User: The target is a putative XRE-type DNA-binding protein from Pseudomonadota, and the starting binder is a nanobody. Residues are numbered sequentially along each chain as shown.

Target: MTHDMTEFEAGSGNVYADLGDPDADTMLRKAHIAMAIEDRIQARGLTQRAAAALTGIPQPRLSALRNGRFRGISETRMLDALRALGSDVEVIVHPPRNEEGPGRMTVTFAAE

Starting binder: EVQLVESGGGLVQAGGSLRLSCVASGIRFGLYAMAWYRQPPGNERDWVATIILGAPKYADSVKGRFTVSRDNAKNTLYLQMNSLEPEDTATYYCWDNLRKIWGQGTLVTVSS

Backbone model:
Amino acid sequence: MTHDMTEFEAGSGNVYADLGDPDADTMLRKAHIAMAIEDRIQARGLTQRAAAALTGIPQPRLSALRNGRFRGISETRMLDALRALGSDVEVIVHPPRNEEGPGRMTVTFAAE
Amino acid sequence: EVQLVESGGGLVQAGGSLRLSCVASGIRFGLYAMAWYRQPPGNERDWVATIILGAPKYADSVKGRFTVSRDNAKNTLYLQMNSLEPEDTATYYCWDNLRKIWGQGTLVTVSS
């Protein structure tokens, strides 16, 4: 049993699932990718105009991402933005699991 | 490093109002899924309100009295508390669900 407040959680750990979103896993992945995009824009000191030019994502769409509106942009487009901002992106597909139902899809950001 | 800092707590008479603030420091963006919790003296931490994409949800005990909102330009989450009751006495915590970080808390005491 932990004594640290950092172990305290409400809900399922996926807020989109808690809201009943049918695409909850996709929304969670997009949220993490969007945070990474904003981190890189900030780290490079880019204006929204410069970020749009570099990533190819129009300014209104970048503003929408900042406000958490992810439904109108594909995951692939968001990953391409990370590539434009200097990140390598690797997709690893594991062997089929021995369980019923579709496999899971998550996004993981490599440590240092 | 992202940190959450709450403020605005204090002593207030029953029926009074307070507005709590939660400022995210460090990387200042991406408050996509934020919540307020409270911990009454000697009790477990209880959910109060959540705001996702500008859509708020409230615990039954605070509906109609509390309003959660956010100001993305200031990277700040607010909790407006009206019609306070002694049962609202607690330490109030800000929670960033995607980053899994808590603020340090701000004490609200409601006297009769």

Expert: The structures are computed, and so is the direction of every binding change; no measurement has confirmed any of it.

User: First mutation: L98I, in the binder's CDR3 loop. Is the binding of the binder to the target predicted to be lower or higher after it?

Expert: The starting complex has no pose reliable enough to say what L98 touches. The prediction is lower, so L98 stays. The mutant has no dependable pose either, so contacts can't explain the result. Isoleucine is as greasy as leucine but branches differently, so shape may matter here.

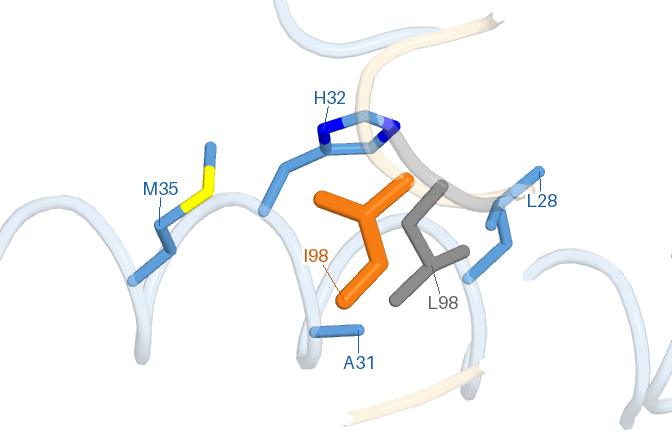
Close-up of L98I, with the binder's old side chain in gray, the new one in orange, and target residues L28, A31, H32 and M35 in blue. These views use one predicted model apiece and draw its polar contacts as dashes; the discussion ignores those that don't recur across predictions.

User: Next, three CDR3 mutations together: N97L + L98D + K100H. I'm tempted to drop this mutant from the panel. Would that mean missing a better binder?

Expert: The old contacts of all three residues are still unresolved. No, drop it; predicted binding declines against the running best, which is still the starting design. The new contacts are just as uncertain. L98D replaces a greasy side chain with a negative charge, a plausible handicap, but the trial can't separate it from the other two mutations.

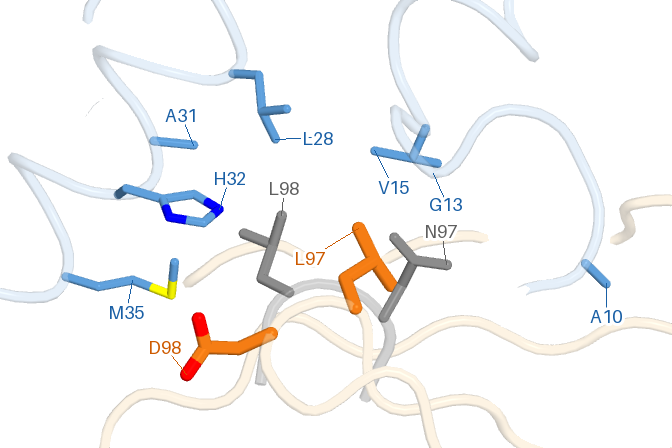
Close-up of N97L and L98D near target residues A10, G13, V15, L28, A31, H32 and M35.

User: How would I52Y, in CDR2, change the binder's engagement with the target?

Expert: I52's contacts can't be read from the starting model. The mutation is predicted to weaken engagement, so I52 is kept. Y52 has no trustworthy placement either. Tyrosine is bulkier than isoleucine and carries a polar hydroxyl, so a poorer fit is possible, though no contact demonstrates it.

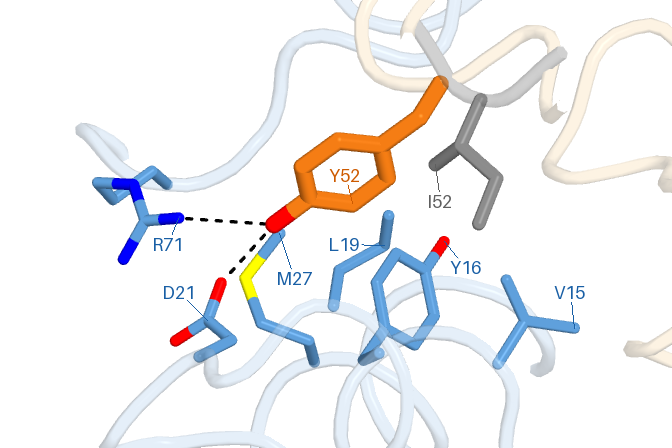
Close-up of I52Y near target residues V15, Y16, L19, D21, M27 and R71.

User: Back to position 98 with L98Q alone. Is binding predicted to be lower or higher?

Expert: L98 still has no readable contacts in the running best. Lower, by prediction, and the mutation is not carried forward. Q98 can't be placed with confidence. Glutamine is about as long as leucine but polar, so the likely cost is lost greasy character.

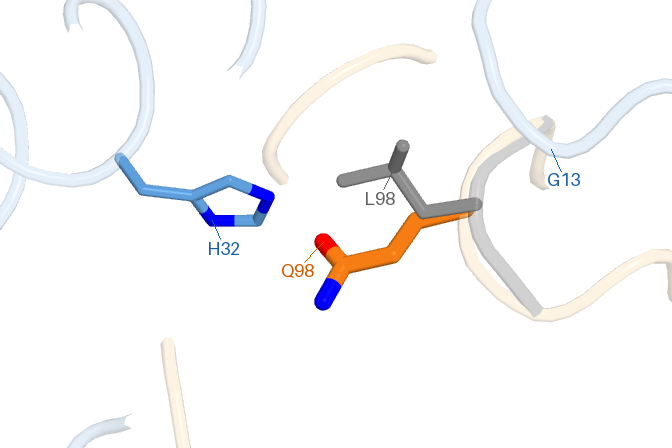
Close-up of L98Q, with the old binder laid onto the new pose, near target residues G13 and H32.

User: Now F29H in CDR1 + I52K in CDR2. If I leave this pair out, do I miss a better binder?

Expert: Neither F29 nor I52 has a dependable set of contacts to lose. No, leave it out; the pair is predicted to bind less well, and the starting design remains the running best. The mutant's contacts are unresolved too. I52K puts a charge where a greasy side chain was, which may hurt, but F29H could share the blame.

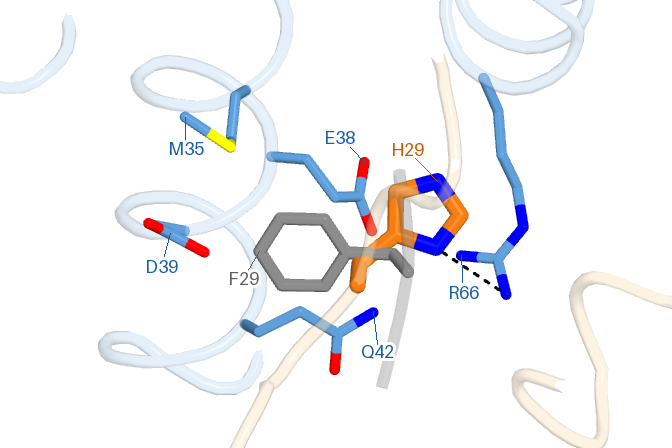
Close-up of F29H near target residues M35, E38, D39, Q42 and R66.

User: Same CDR1 position, different partner: F29Y + A55G, the second in CDR2. How does this pair change engagement?

Expert: Before the change, neither residue's contacts can be read. The pair is predicted to strengthen engagement, and both mutations are carried forward. The complex now has a readable pose: Y29 lies against the target's E38 and R66 and hydrogen-bonds to R66, while G55 has no lasting contact. Tyrosine keeps phenylalanine's ring and adds a polar hydroxyl, which may suit this charged patch. Still, the two mutations were not tested apart.

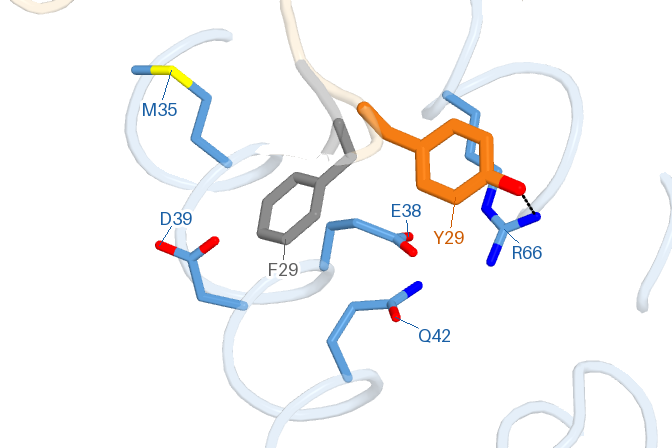
Close-up of F29Y near target residues M35, E38, D39, Q42 and R66.

User: On that new running best, try N97Y + L98Q in CDR3. Higher or lower?

Expert: N97 rests against the target's V15, and L98 sits against A31 and M35. The prediction is lower, so both old residues stay. The mutant loses its readable pose, leaving no new contacts to describe. Swapping a greasy leucine for polar glutamine beside A31 and M35 is a likely part of the problem, with N97Y's share unknown.

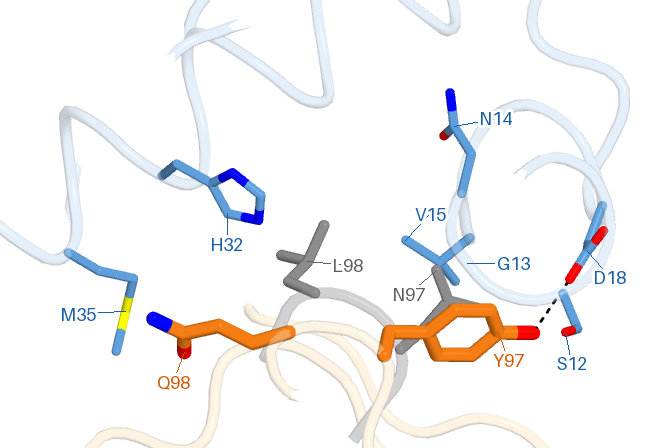
Close-up of N97Y and L98Q near target residues S12, G13, N14, V15, D18, H32 and M35.

User: Y32L in CDR1 + L98I in CDR3: would skipping this mutant cost me a better binder?

Expert: Y32 is a busy residue. It covers the target's A31, A34, M35, R66, N67, G68 and F70, and its side chain hydrogen-bonds to the backbone of L65. L98 again meets A31 and M35. No, skip it; predicted binding falls a long way, and the running best is unchanged. The mutant has no dependable pose. Leucine can't make tyrosine's hydrogen bond, which may contribute, but L98I changed at the same time.

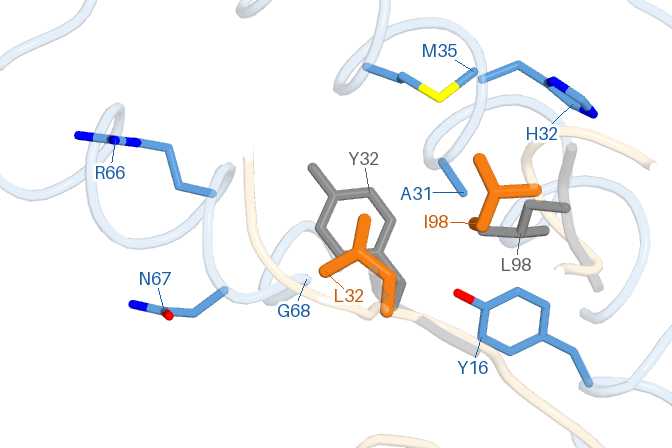
Close-up of Y32L and L98I near target residues Y16, A31, H32, M35, R66, N67 and G68.

User: T50W in CDR2 + K100L in CDR3. What happens to engagement?

Expert: T50 only grazes the target's V15. K100 forms a salt bridge with E9 and a hydrogen bond to the backbone of G13. The pair is predicted to weaken engagement, so T50 and K100 remain. No reliable new contacts emerge. Leucine has no charge to offer E9, a probable loss, though the larger tryptophan at 50 may also matter.

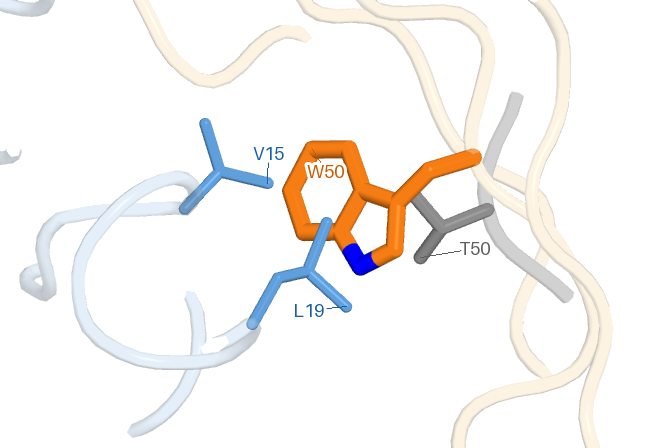
Close-up of T50W near target residues V15 and L19.

User: Two CDR2 mutations: I52L + K57E. Is predicted binding lower or higher?

Expert: I52 fits against the target's V15, Y16 and L19, and K57 lies along L19. Much lower, according to the prediction, and neither mutation is kept. The mutant's pose can't be trusted. K57E reverses a charge close to D18, the target residue just before L19, so repulsion is one possible reason; the pair doesn't show how much I52L adds.

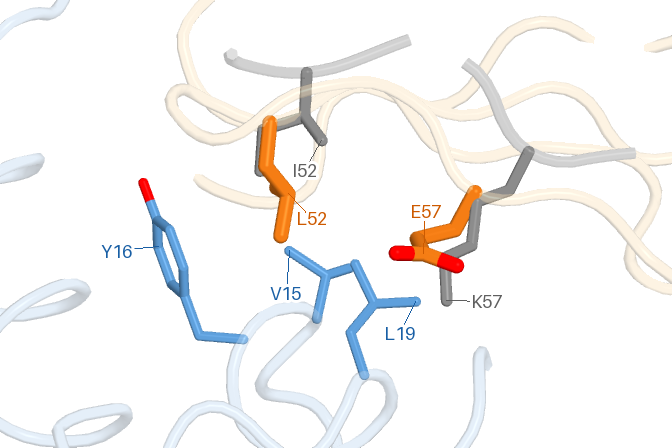
Close-up of I52L and K57E near target residues V15, Y16 and L19.

User: Y32Q, on its own this time. I'm inclined to drop it. Would I lose a better binder?

Expert: Y32 still has its broad contact with A31, A34, M35, R66, N67, G68 and F70, plus the hydrogen bond to L65's backbone. No, drop it; the predicted decline is large, and Y32 stays. Q32 has no dependable contacts. Glutamine is polar but lacks a ring, so it probably covers the greasy part of this surface poorly.

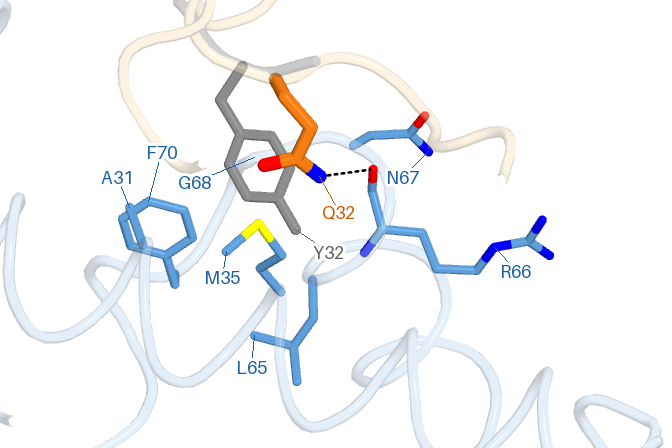
Close-up of Y32Q near target residues A31, M35, L65, R66, N67, G68 and F70.

User: How would K57R in CDR2 + L98A in CDR3 affect engagement?

Expert: K57 contacts the target's L19, and L98 contacts A31 and M35. The pair is predicted to weaken engagement severely, so the running best keeps K57 and L98. Again there is no trustworthy new pose. K57R preserves the positive charge, whereas L98A removes most of a greasy side chain. That makes L98A the likelier culprit, but only by inference.

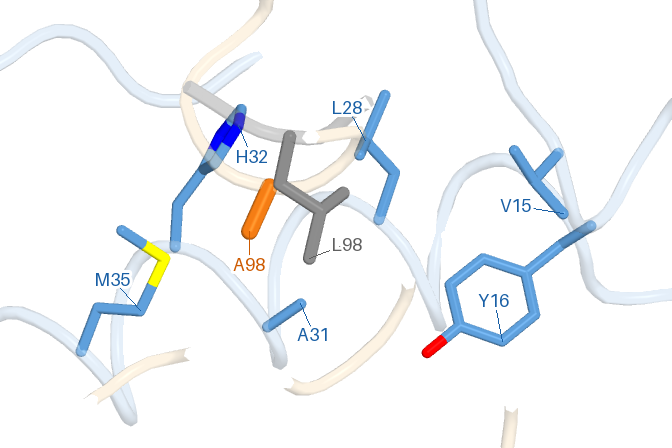
Close-up of L98A near target residues V15, Y16, L28, A31, H32 and M35.

User: W95Y, at the start of CDR3. Does predicted binding go up or down?

Expert: W95 sits against the target's A10. Up, by prediction, and Y95 joins the running best. Y95 meets the same A10, so the listed contacts don't explain the gain. Tyrosine is a smaller aromatic residue and may simply fit more easily.

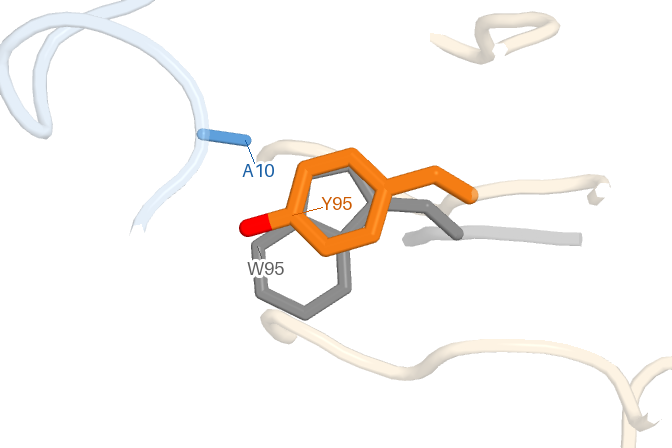
Close-up of W95Y near target residue A10.

User: Now three at once: L31F + Y32I in CDR1 and P56T in CDR2. Would I miss a better binder by leaving this mutant out?

Expert: L31 and P56 have no lasting contact with the target, while Y32 has the wide contact described earlier. Yes, keep it; it is predicted to bind better, and all three mutations are carried forward. The binder shifts in its pose. I32 now touches only G68 and F70, F31 brushes N67, and T56 brushes L19. Elsewhere, R28 reaches Q42 but comes near the like-charged R66, and I52 regains V15, while Y37 and Y95 leave A10 and W102 leaves F8. That mixed exchange doesn't clearly explain the gain, and no single mutation can claim it.

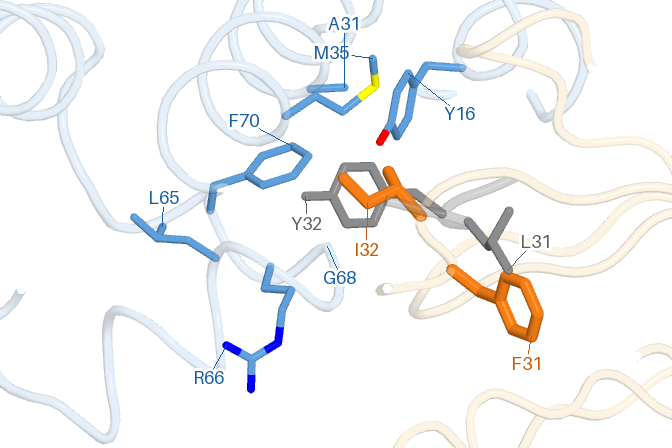
Close-up of L31F and Y32I near target residues Y16, A31, M35, L65, R66, G68 and F70.

User: A33I in CDR1 + N97Q in CDR3. What does this do to engagement?

Expert: A33 touches the target's V15, and N97 now just skims it. The pair is predicted to strengthen engagement, and both mutations are kept. After another shift in pose, I33 reaches V15 and A31, Q97 skims F8 and G13, and I32 gains A31, A34 and M35. T50 loses L19, and N72 loses N67. Isoleucine's larger greasy surface probably helps at 33, but N97Q came with it.

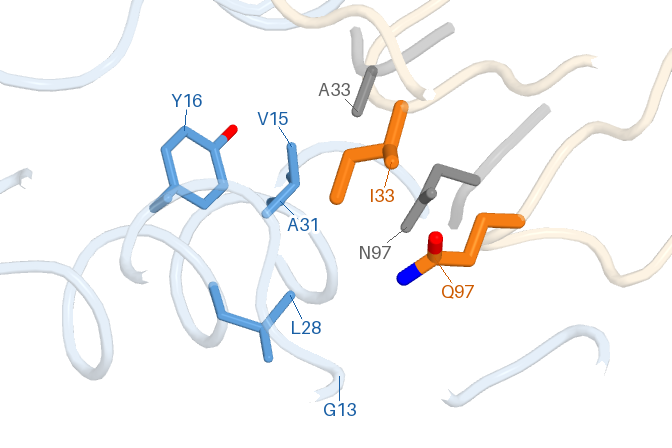
Close-up of A33I and N97Q near target residues G13, V15, Y16, L28 and A31.

User: I27F, at the edge of CDR1. Higher or lower?

Expert: I27 has only a glancing contact with the target's Q42. Neither; predicted binding is essentially the same, and I27 is retained. F27 loses that slight touch, while N72 gains a hydrogen bond to N67. With so little contact at 27, a small effect is unsurprising.

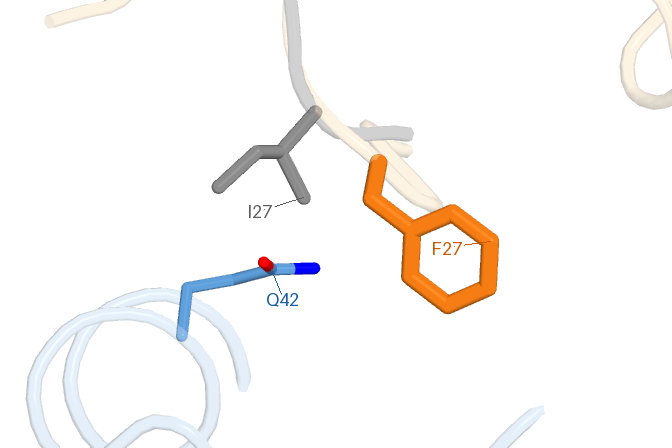
Close-up of I27F near target residue Q42.

User: L98S alone: can I drop it without missing a better binder?

Expert: L98 now lies against the target's A31, H32 and M35. Yes, drop it; predicted binding is far weaker, and L98 stays. The mutant has no reliable pose. Serine is small and polar, so it likely can't replace leucine's greasy contact.

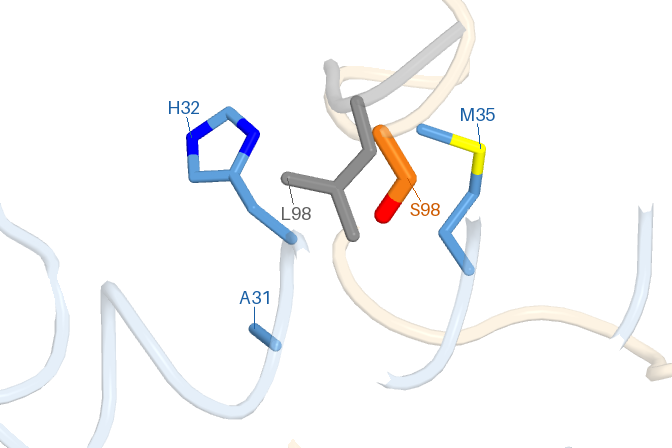
Close-up of L98S, with the mutant laid onto the earlier design's pose, near target residues A31, H32 and M35.

User: Y29P + G30R, both in CDR1. How does engagement change?

Expert: Y29 makes light contact with the target's E38, Q42 and R66, and G30 with R66 and N67. The pair is predicted to weaken engagement, so both old residues remain. P29 keeps only a light touch on Q42. R30 lies against R66, where two positive charges probably repel, though the loss of tyrosine at 29 may contribute.

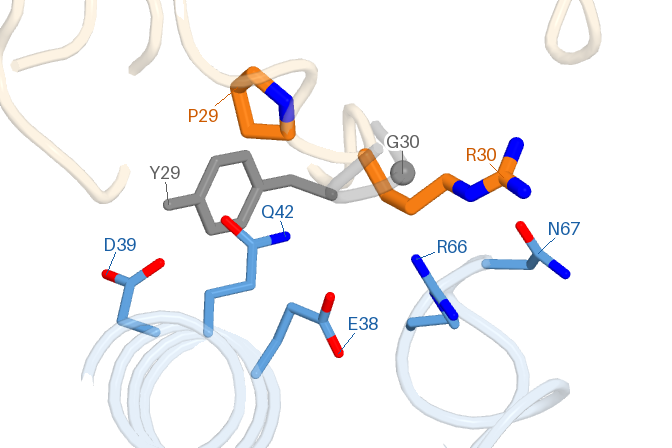
Close-up of Y29P and G30R near target residues E38, D39, Q42, R66 and N67.

User: Which design is best overall, then?

Expert: The one carrying F29Y + L31F + Y32I + A33I + A55G + P56T + W95Y + N97Q. It is predicted to bind far better than the starting design, and its modelled interface is confident.

Final binder: EVQLVESGGGLVQAGGSLRLSCVASGIRYGFIIMAWYRQPPGNERDWVATIILGGTKYADSVKGRFTVSRDNAKNTLYLQMNSLEPEDTATYYCYDQLRKIWGQGTLVTVSS

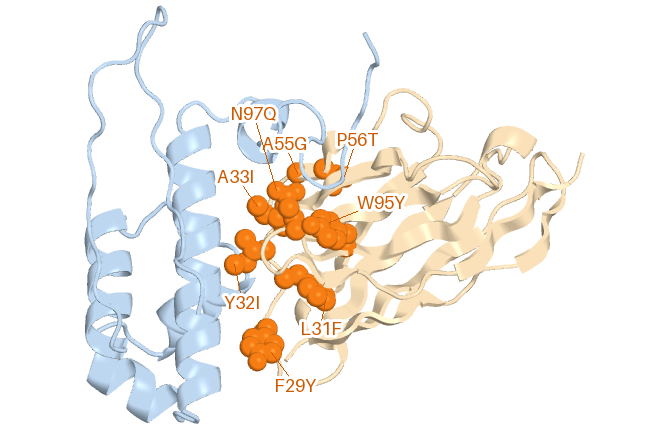
The whole final complex, with the target in pale blue, the binder in pale orange, and the side chains that differ from the start as orange spheres.

User: What does this target want from a binder?

Expert: The predictions favor a greasy core with charged and polar contacts around it. L98 is the clearest case. It sits against A31, H32 and M35, and every replacement lowers predicted binding: isoleucine, glutamine and serine alone, aspartate and alanine in company. Leucine's size and shape both seem to matter.

I52 fills a similar role against V15, Y16 and L19. Tyrosine alone is predicted to be worse there, as are the mutants carrying lysine or leucine with other changes. At 32, glutamine fails badly in the predictions, while isoleucine belongs to a better triple and finally covers A31, A34, M35, R66, G68 and F70. Isoleucine at 33, against V15 and A31, also looks favorable, though it was never tested alone.

Around this core, tyrosine at 95 is predicted to beat tryptophan in a direct comparison, and ends up against E7. Tyrosine at 29 appears in a better pair, so its own value is unproven. K57 lies by D18 and L19, and keeping it is the cautious choice, since both mutants that change it are predicted to be much worse, each with a second mutation. R99 forms a salt bridge with D39, which makes a positive charge sensible there, although no mutation tests it.

What to avoid, on these predictions, is a polar, charged or shortened side chain at 98, and glutamine at 32. Be wary too of extra positive charge near R66 and of a negative charge at 57, where the evidence comes only from paired mutations. Position 27 seems tolerant, at least of phenylalanine.